A methionine sits among leucines, valines and isoleucines on a β-sheet face of nickel-responsive regulator 1, from an unclassified Candidatus Nanohaloarchaea. That greasy patch, rimmed by polar residues, was the site for a nanobody. All structures and binding outcomes here were computed, not measured.

Target sequence: MSVVSVSLNDKLLEDIDDFMDEQGFSGRSEVMRTAVRALLRDRKEISGLEGTVDAVIIVTHEDEDSGEIDDIQHDYQETIRTQLHNHMDEHKCLEVFMLHGEAEKVKELYNKFQASSKVEQAKIIVP

Starting nanobody: DVQLVESGGGLVQPGGSLRLSCAASESIFSDDVMAWYRQGPGEQRELVAVILDDGRTAYADSVKGRFTISRDNAKNMVYLLMSNLRPEDTAVYYCNRGLEEPWGQGTQVTVSS

In silico complex, binder last:
Amino acid sequence: MSVVSVSLNDKLLEDIDDFMDEQGFSGRSEVMRTAVRALLRDRKEISGLEGTVDAVIIVTHEDEDSGEIDDIQHDYQETIRTQLHNHMDEHKCLEVFMLHGEAEKVKELYNKFQASSKVEQAKIIVP
Amino acid sequence: DVQLVESGGGLVQPGGSLRLSCAASESIFSDDVMAWYRQGPGEQRELVAVILDDGRTAYADSVKGRFTISRDNAKNMVYLLMSNLRPEDTAVYYCNRGLEEPWGQGTQVTVSS
Repeated sequence: MSVVSVSLNDKLLEDIDDFMDEQGFSGRSEVMRTAVRALLRDRKEISGLEGTVDAVIIVTHEDEDSGEIDDIQHDYQETIRTQLHNHMDEHKCLEVFMLHGEAEKVKELYNKFQASSKVEQAKIIVP
Repeated sequence: DVQLVESGGGLVQPGGSLRLSCAASESIFSDDVMAWYRQGPGEQRELVAVILDDGRTAYADSVKGRFTISRDNAKNMVYLLMSNLRPEDTAVYYCNRGLEEPWGQGTQVTVSS
């Protein structure tokens, strides 16, 4: 077992402690292990994709930023089988993309959503 | 093992309402995404609605404003409340986890004019 120290700003640490209490985690180390496992799982899923794949990408963004999202997705119409979108009451949009195509195109689209300053969150799910 | 059971379909008149139910095994239900799909005669299965583990939802344009997806995590249930039904909503409706297998038998919804 290794012990490491990390620096966190005060606000993030408060948020972690609040989350820990609300969700019933036994301590900060458990929260951190869970968060790291989730991040690594997402990275492993996309880095290992090869050949022809099916995937789901879920994107959230502010309502006024829809133009950039539309521009990004437009270049991948051949890979997008289905798109669902919802206009949230909080001025946010949720987009769900069902993809089928070459893994490189799927990775490329996901990376473009992740790189966009207009995307609040991007998740990818593979079967 | 994974079990998905859809129910609640039936024959309704245009403008009517139905509430579909989906029971899922506990091992699958707590994951990322639950969804409703439908397949009309001779057509590909299409995604109708999704609900995320945090409760966020999205809908196909053809059903937006008429259908509502919801979930009850304590009971491992997903629901699809369908309102103002139209003949084009006639299909077998399936629930599933995200994209994939296994599919249940589905539940038939028939909207007859």

Numbering runs sequentially along each chain, not by an antibody scheme. In the starting model, the nanobody's framework residues Tyr37 and Leu47 covered target Met98, CDR2 lay across the sheet, and Val33 of CDR1 and Leu99 of CDR3 reached the neighbourhood of the target's C-terminus. Each variant mutated the nanobody and was compared with its parent, the best design up to that point.

## Val50 to serine

Under Val50→Ser, predicted affinity went down. This CDR2 valine had rested on target Val96, and the variant could not be placed reliably. A small hydroxyl side chain probably makes a poor cover for a hydrophobic surface. The parent stayed.

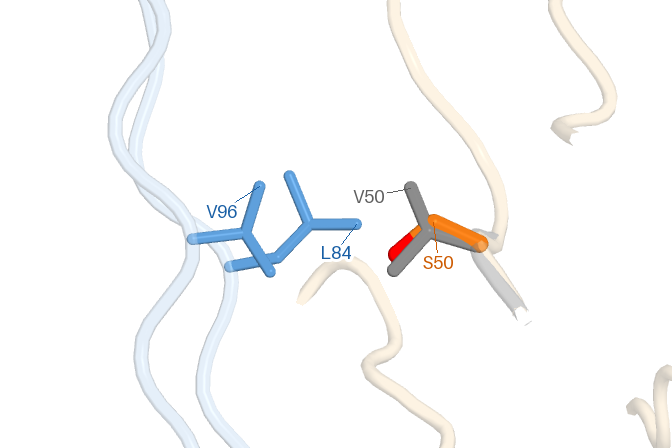
Val50→Ser, overlaid on the parent's pose, near target Leu84 and Val96, with the old side chain gray, the new one orange and target residues blue. Only one of the repeated predictions is pictured each time, with dashes for its possible hydrogen bonds; some don't hold up in repeat predictions, and the text doesn't count them.

## Leu52 to threonine

With Leu52→Thr, the nanobody was predicted to bind less readily. The CDR2 leucine had lain against target Ile58 and Leu94. No trustworthy pose emerged, but threonine is shorter and more polar, and presumably served those aliphatic partners less well. Leucine was kept.

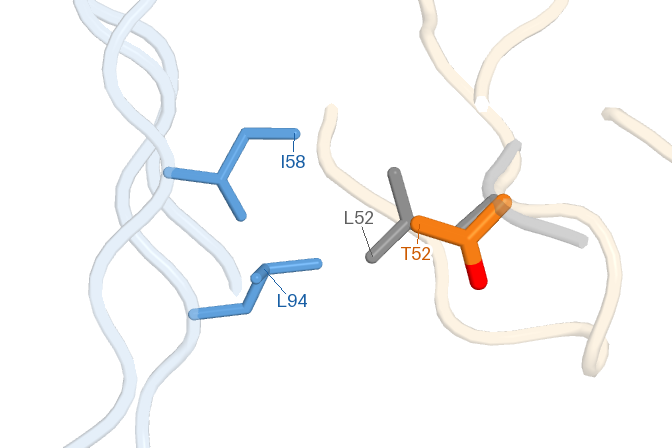
Leu52→Thr, overlaid on the parent's pose, near target Ile58 and Leu94.

## Glu100 to asparagine

Per the model, Glu100→Asn probably left recognition intact. The CDR3 glutamate had leaned on target Pro127, whereas asparagine found no consistent partner. Neither that contact nor the charge seemed to matter much, and the parent was retained.

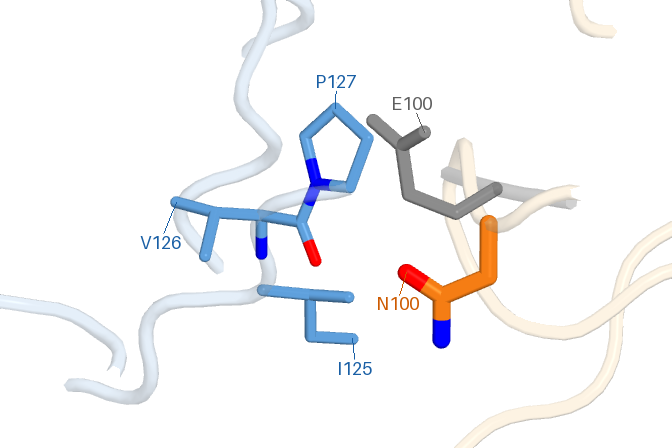
Glu100→Asn, with the parent overlaid on the new pose, near target Ile125, Val126 and Pro127.

## Arg56 to phenylalanine

Under Arg56→Phe, computed affinity fell. The CDR2 arginine had rested against target Met88. Aromatic rings often pair well with methionine, but this variant gave no dependable pose, leaving the loss unexplained. It was dropped.

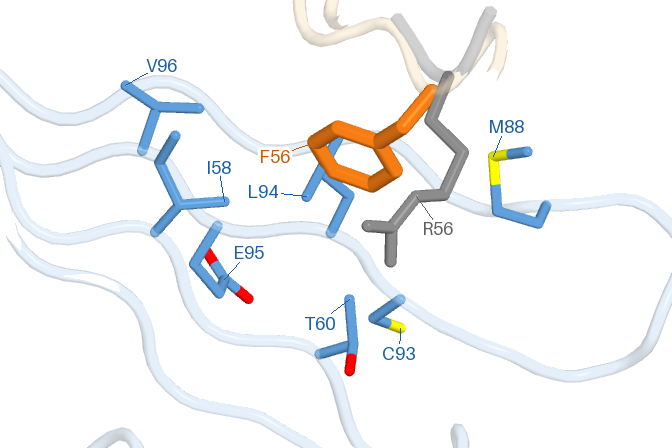
Arg56→Phe, overlaid on the parent's pose, with nearby target residues including Ile58, Met88 and Leu94.

## Positions 32 and 56

With Asp32→Ser/Arg56→His, the nanobody was predicted to bind far more readily. Asp32 in CDR1 had only grazed target Ile125, and serine made no lasting contact. His56 kept the packing against target Met88 and added a hydrogen bond to its backbone. Meanwhile Leu99 left target Met98, and Glu100 left target Pro127.

The new hydrogen bond may have helped, as may removing a carboxylate from beside a hydrophobic residue, but neither mutation was tested alone. This variant became the parent.

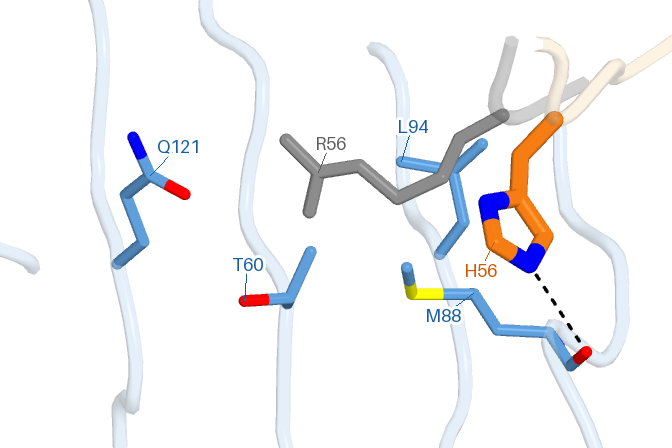
Arg56→His near target Thr60, Met88, Leu94 and Gln121.

## Positions 53 and 99

Per the model, Asp53→Thr/Leu99→Met probably impaired recognition. In CDR2, the aspartate's marginal contact with target Lys123 disappeared. In CDR3, methionine kept the leucine's contacts with target Asp54, Ala55 and Val56 but exchanged Pro127 for Met98. Either mutation could have been costly, and neither was adopted.

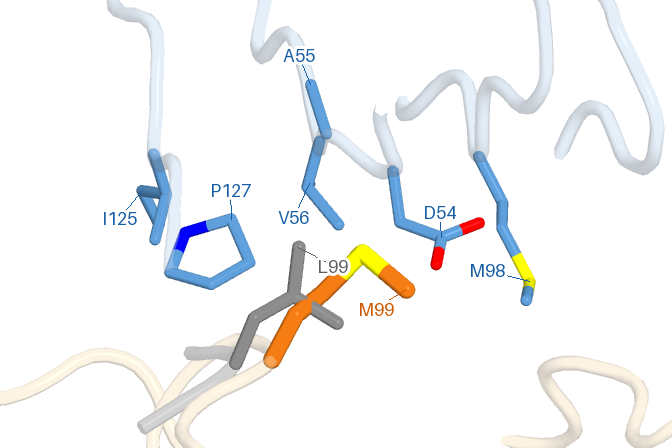
Leu99→Met in the double mutant, near target Asp54, Ala55, Val56, Met98 and Pro127.

## Leu99 to methionine

Under Leu99→Met alone, predicted affinity also declined. Methionine again touched target Asp54, Ala55 and Val56 and again missed Pro127. This mutation was thus enough to do harm, perhaps because a flexible, unbranched chain fits here less snugly than leucine. The parent stood.

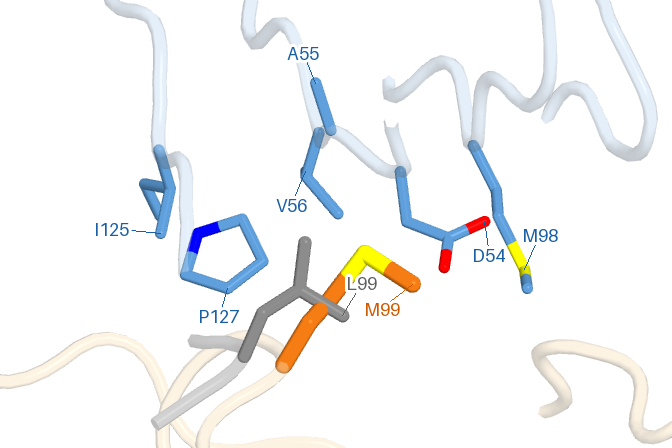
Leu99→Met alone, near target Asp54, Ala55, Val56 and Pro127.

## Positions 50 and 53

With Val50→Tyr/Asp53→Asn, the nanobody was predicted to bind far less readily, and no reliable pose was found. In the parent, Val50 sat on target Leu84 and Val96, and Asp53 just brushed target Lys123. Tyrosine may have been too large for the valine's space, though the lost charge could also have contributed. Both mutations were discarded.

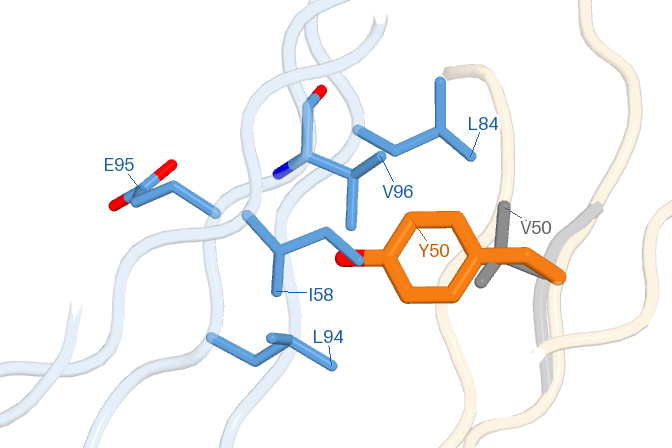
Val50→Tyr, overlaid on the parent's pose, near target Leu84, Leu94 and Val96.

## Leu99 to tyrosine

Per the model, Leu99→Tyr probably weakened recognition. Tyrosine hydrogen-bonded to target Asp54, held Val56 and Pro127, and reached Met98, but gave up Ala55. Framework Gln44 also gained a hydrogen bond to target Arg81. The added bonds brought no net benefit, suggesting again that leucine's shape mattered. Leucine stayed.

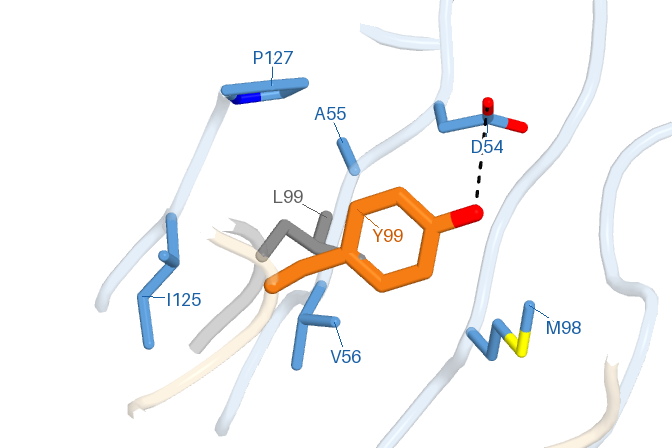
Leu99→Tyr near target Asp54, Ala55, Val56, Met98 and Pro127.

## Asp53 to glutamate

Under Asp53→Glu, predicted affinity went up. Where aspartate had scarcely reached target Lys123, glutamate formed a salt bridge. The extra methylene likely brought the same charge within range of the lysine. This variant became the parent.

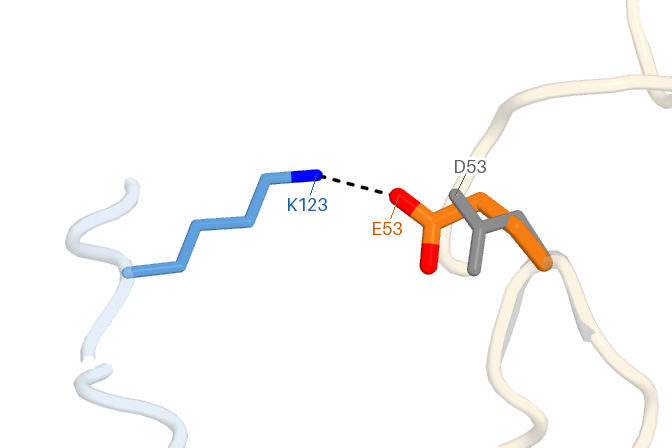
Asp53→Glu beside target Lys123.

## Gly98 to valine

With Gly98→Val, the nanobody was predicted to bind more readily. The CDR3 glycine had hardly met target Ile125, while valine packed against it, plausibly covering hydrophobic surface that had been left open.

The rest of the interface shifted too. Thr57 regained a hydrogen bond to target Asn86, Ala58 met target His85, and Tyr59 formed a main-chain hydrogen bond with that histidine. Val33 left target Ile58, Gln44 left target Arg81, and His56 lost its bond to the target Met88 backbone. The gain may therefore not have been purely local. Val98 was carried forward.

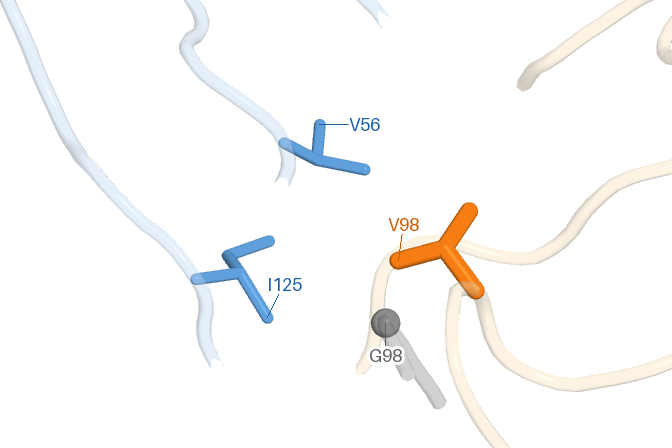
Gly98→Val near target Val56 and Ile125.

## His56 to isoleucine

Per the model, His56→Ile probably impaired recognition severely. Isoleucine kept the contact with target Met88 and added Leu94, but Lys64 no longer packed against target Asn86, nor Val98 against target Ile125. The β-branched side chain may have disturbed how the nanobody sat on the sheet. Histidine was retained.

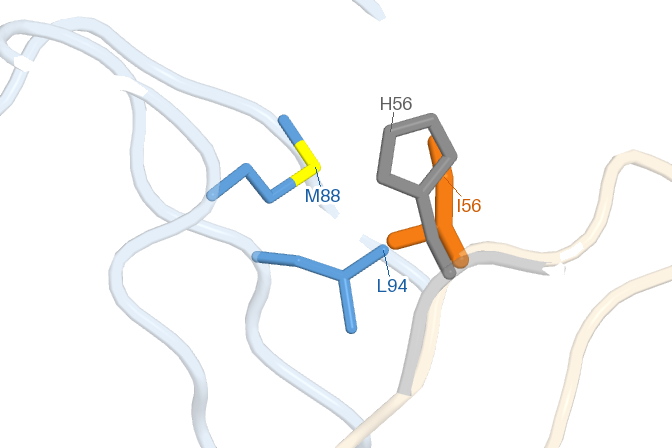
His56→Ile near target Met88 and Leu94.

## His56 to phenylalanine

Under His56→Phe, predicted affinity held steady. Both rings lay against target Met88, so histidine's polar atoms seemed dispensable in this parent, which was kept. Phenylalanine had fared worse than arginine in the starting design, so its effect evidently depended on the background and on the residue it replaced.

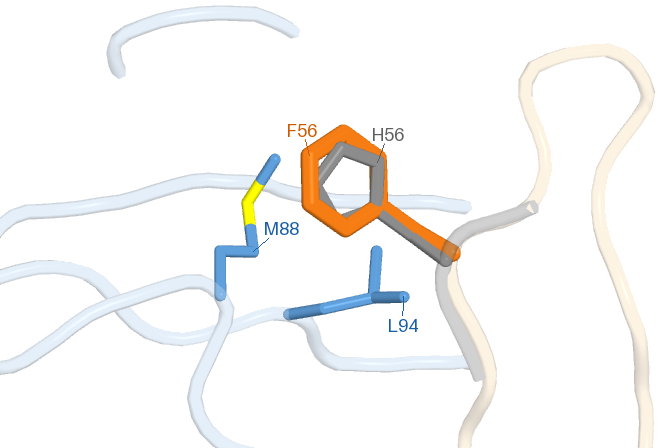
His56→Phe near target Met88 and Leu94.

## Leu52 to aspartate

With Leu52→Asp, the nanobody was predicted to bind less readily. Leucine's contact with target Leu94 vanished, and aspartate found no stable substitute. Val33 picked up target Ile58 and Ala60 met target Leu84, but Val98 lost target Ile125. As with threonine, a polar group seemed ill suited to this hydrophobic spot. The parent stayed.

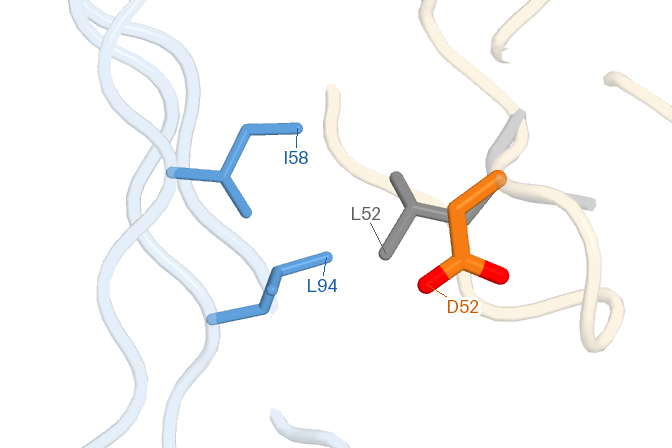
Leu52→Asp near target Ile58 and Leu94.

## Thr57 to asparagine

Per the model, Thr57→Asn probably left recognition unchanged. Asparagine preserved this CDR2 position's hydrogen bonding to target Asn86, including through the backbone. The salt bridge from Glu53 to target Lys123 disappeared without evident cost, a caution against treating it as essential. Threonine was kept.

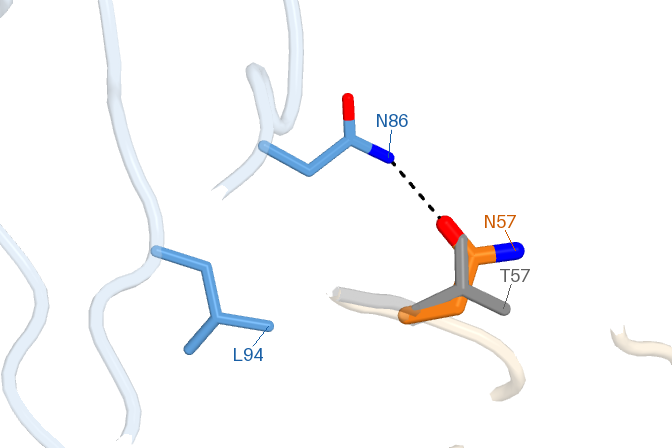
Thr57→Asn near target Asn86 and Leu94.

## Tyr59 to phenylalanine

Under Tyr59→Phe, computed affinity stayed about level. Either CDR2 residue made the main-chain hydrogen bond with target His85 and rested against target Asn86. Those contacts apparently had no need of the hydroxyl. The parent was unchanged.

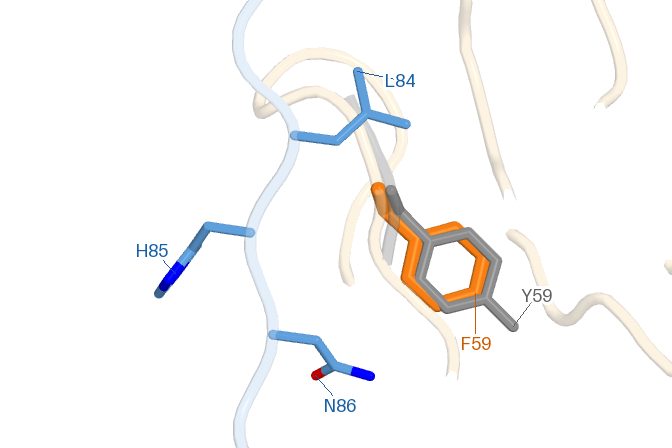
Tyr59→Phe near target Leu84, His85 and Asn86.

## Positions 52 and 99

With Leu52→Lys/Leu99→Phe, the nanobody was predicted to bind far less readily. Lysine still touched target Leu94 but brought a charge to a hydrophobic surface. Phenylalanine kept target Asp54, Ala55, Val56 and Pro127 while losing Met98, Ile125 and Val126, all of which Leu99 reached in this parent. Val33 moved from target Ile125 to Ile58, and Ala60 met target Leu84. Both positions had been sensitive before, but their shares of this loss could not be separated. The variant was dropped.

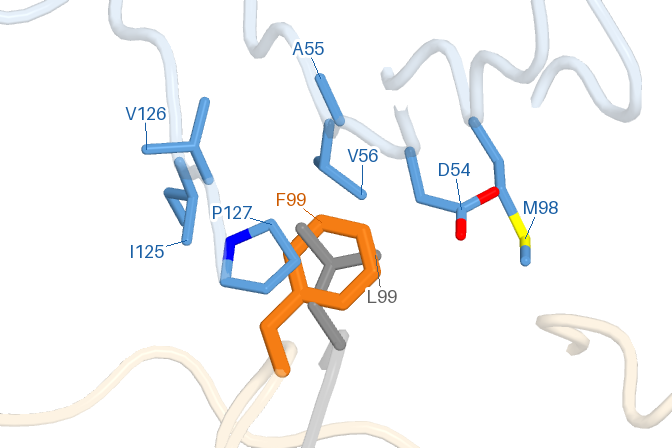
Leu99→Phe near target Asp54, Ala55, Val56, Met98, Ile125, Val126 and Pro127.

## The resulting nanobody

The best design carried Asp32→Ser/Asp53→Glu/Arg56→His/Gly98→Val. It was predicted to bind far better than the starting nanobody, with a confidently modelled interface.

Final nanobody: DVQLVESGGGLVQPGGSLRLSCAASESIFSDSVMAWYRQGPGEQRELVAVILEDGHTAYADSVKGRFTISRDNAKNMVYLLMSNLRPEDTAVYYCNRVLEEPWGQGTQVTVSS

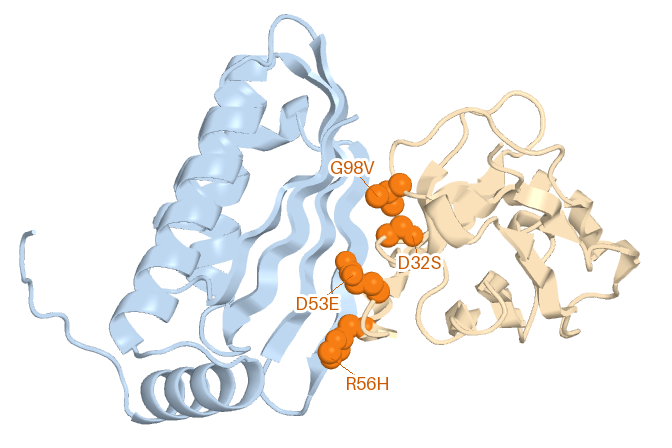
The final complex, with the target pale blue, the nanobody pale orange and side chains that differ from the start as orange spheres.

## What this target wants

The predictions favor well-fitted aliphatic side chains over the hydrophobic sheet: Val50 on target Leu84 and Val96, Leu52 on target Leu94, Val98 on target Ile125, and Leu99 between target Asp54 to Val56 and the C-terminus. Val33 on target Ile125, and Tyr37 and Leu47 on target Met98, completed this cover but were never varied.

Around the rim, the models favor glutamate at nanobody position 53, long enough to reach target Lys123, and a flat ring at 56, histidine or phenylalanine in the improved background, against target Met88. Positions 57 and 59 engaged target Asn86 and His85 partly through the backbone and tolerated conservative changes, while the unvaried Asp61 and Lys64 also hydrogen-bonded to target His85. Ser32 came with the largest predicted gain, though its own contribution was unknown.

The predictions argue against polar or charged residues at nanobody positions 50 and 52, isoleucine at 56, and methionine or aromatic rings at 99, with tyrosine at 50, lysine at 52 and phenylalanine at 99 seen only in double mutants. On this surface, fit appeared to matter more than added contacts.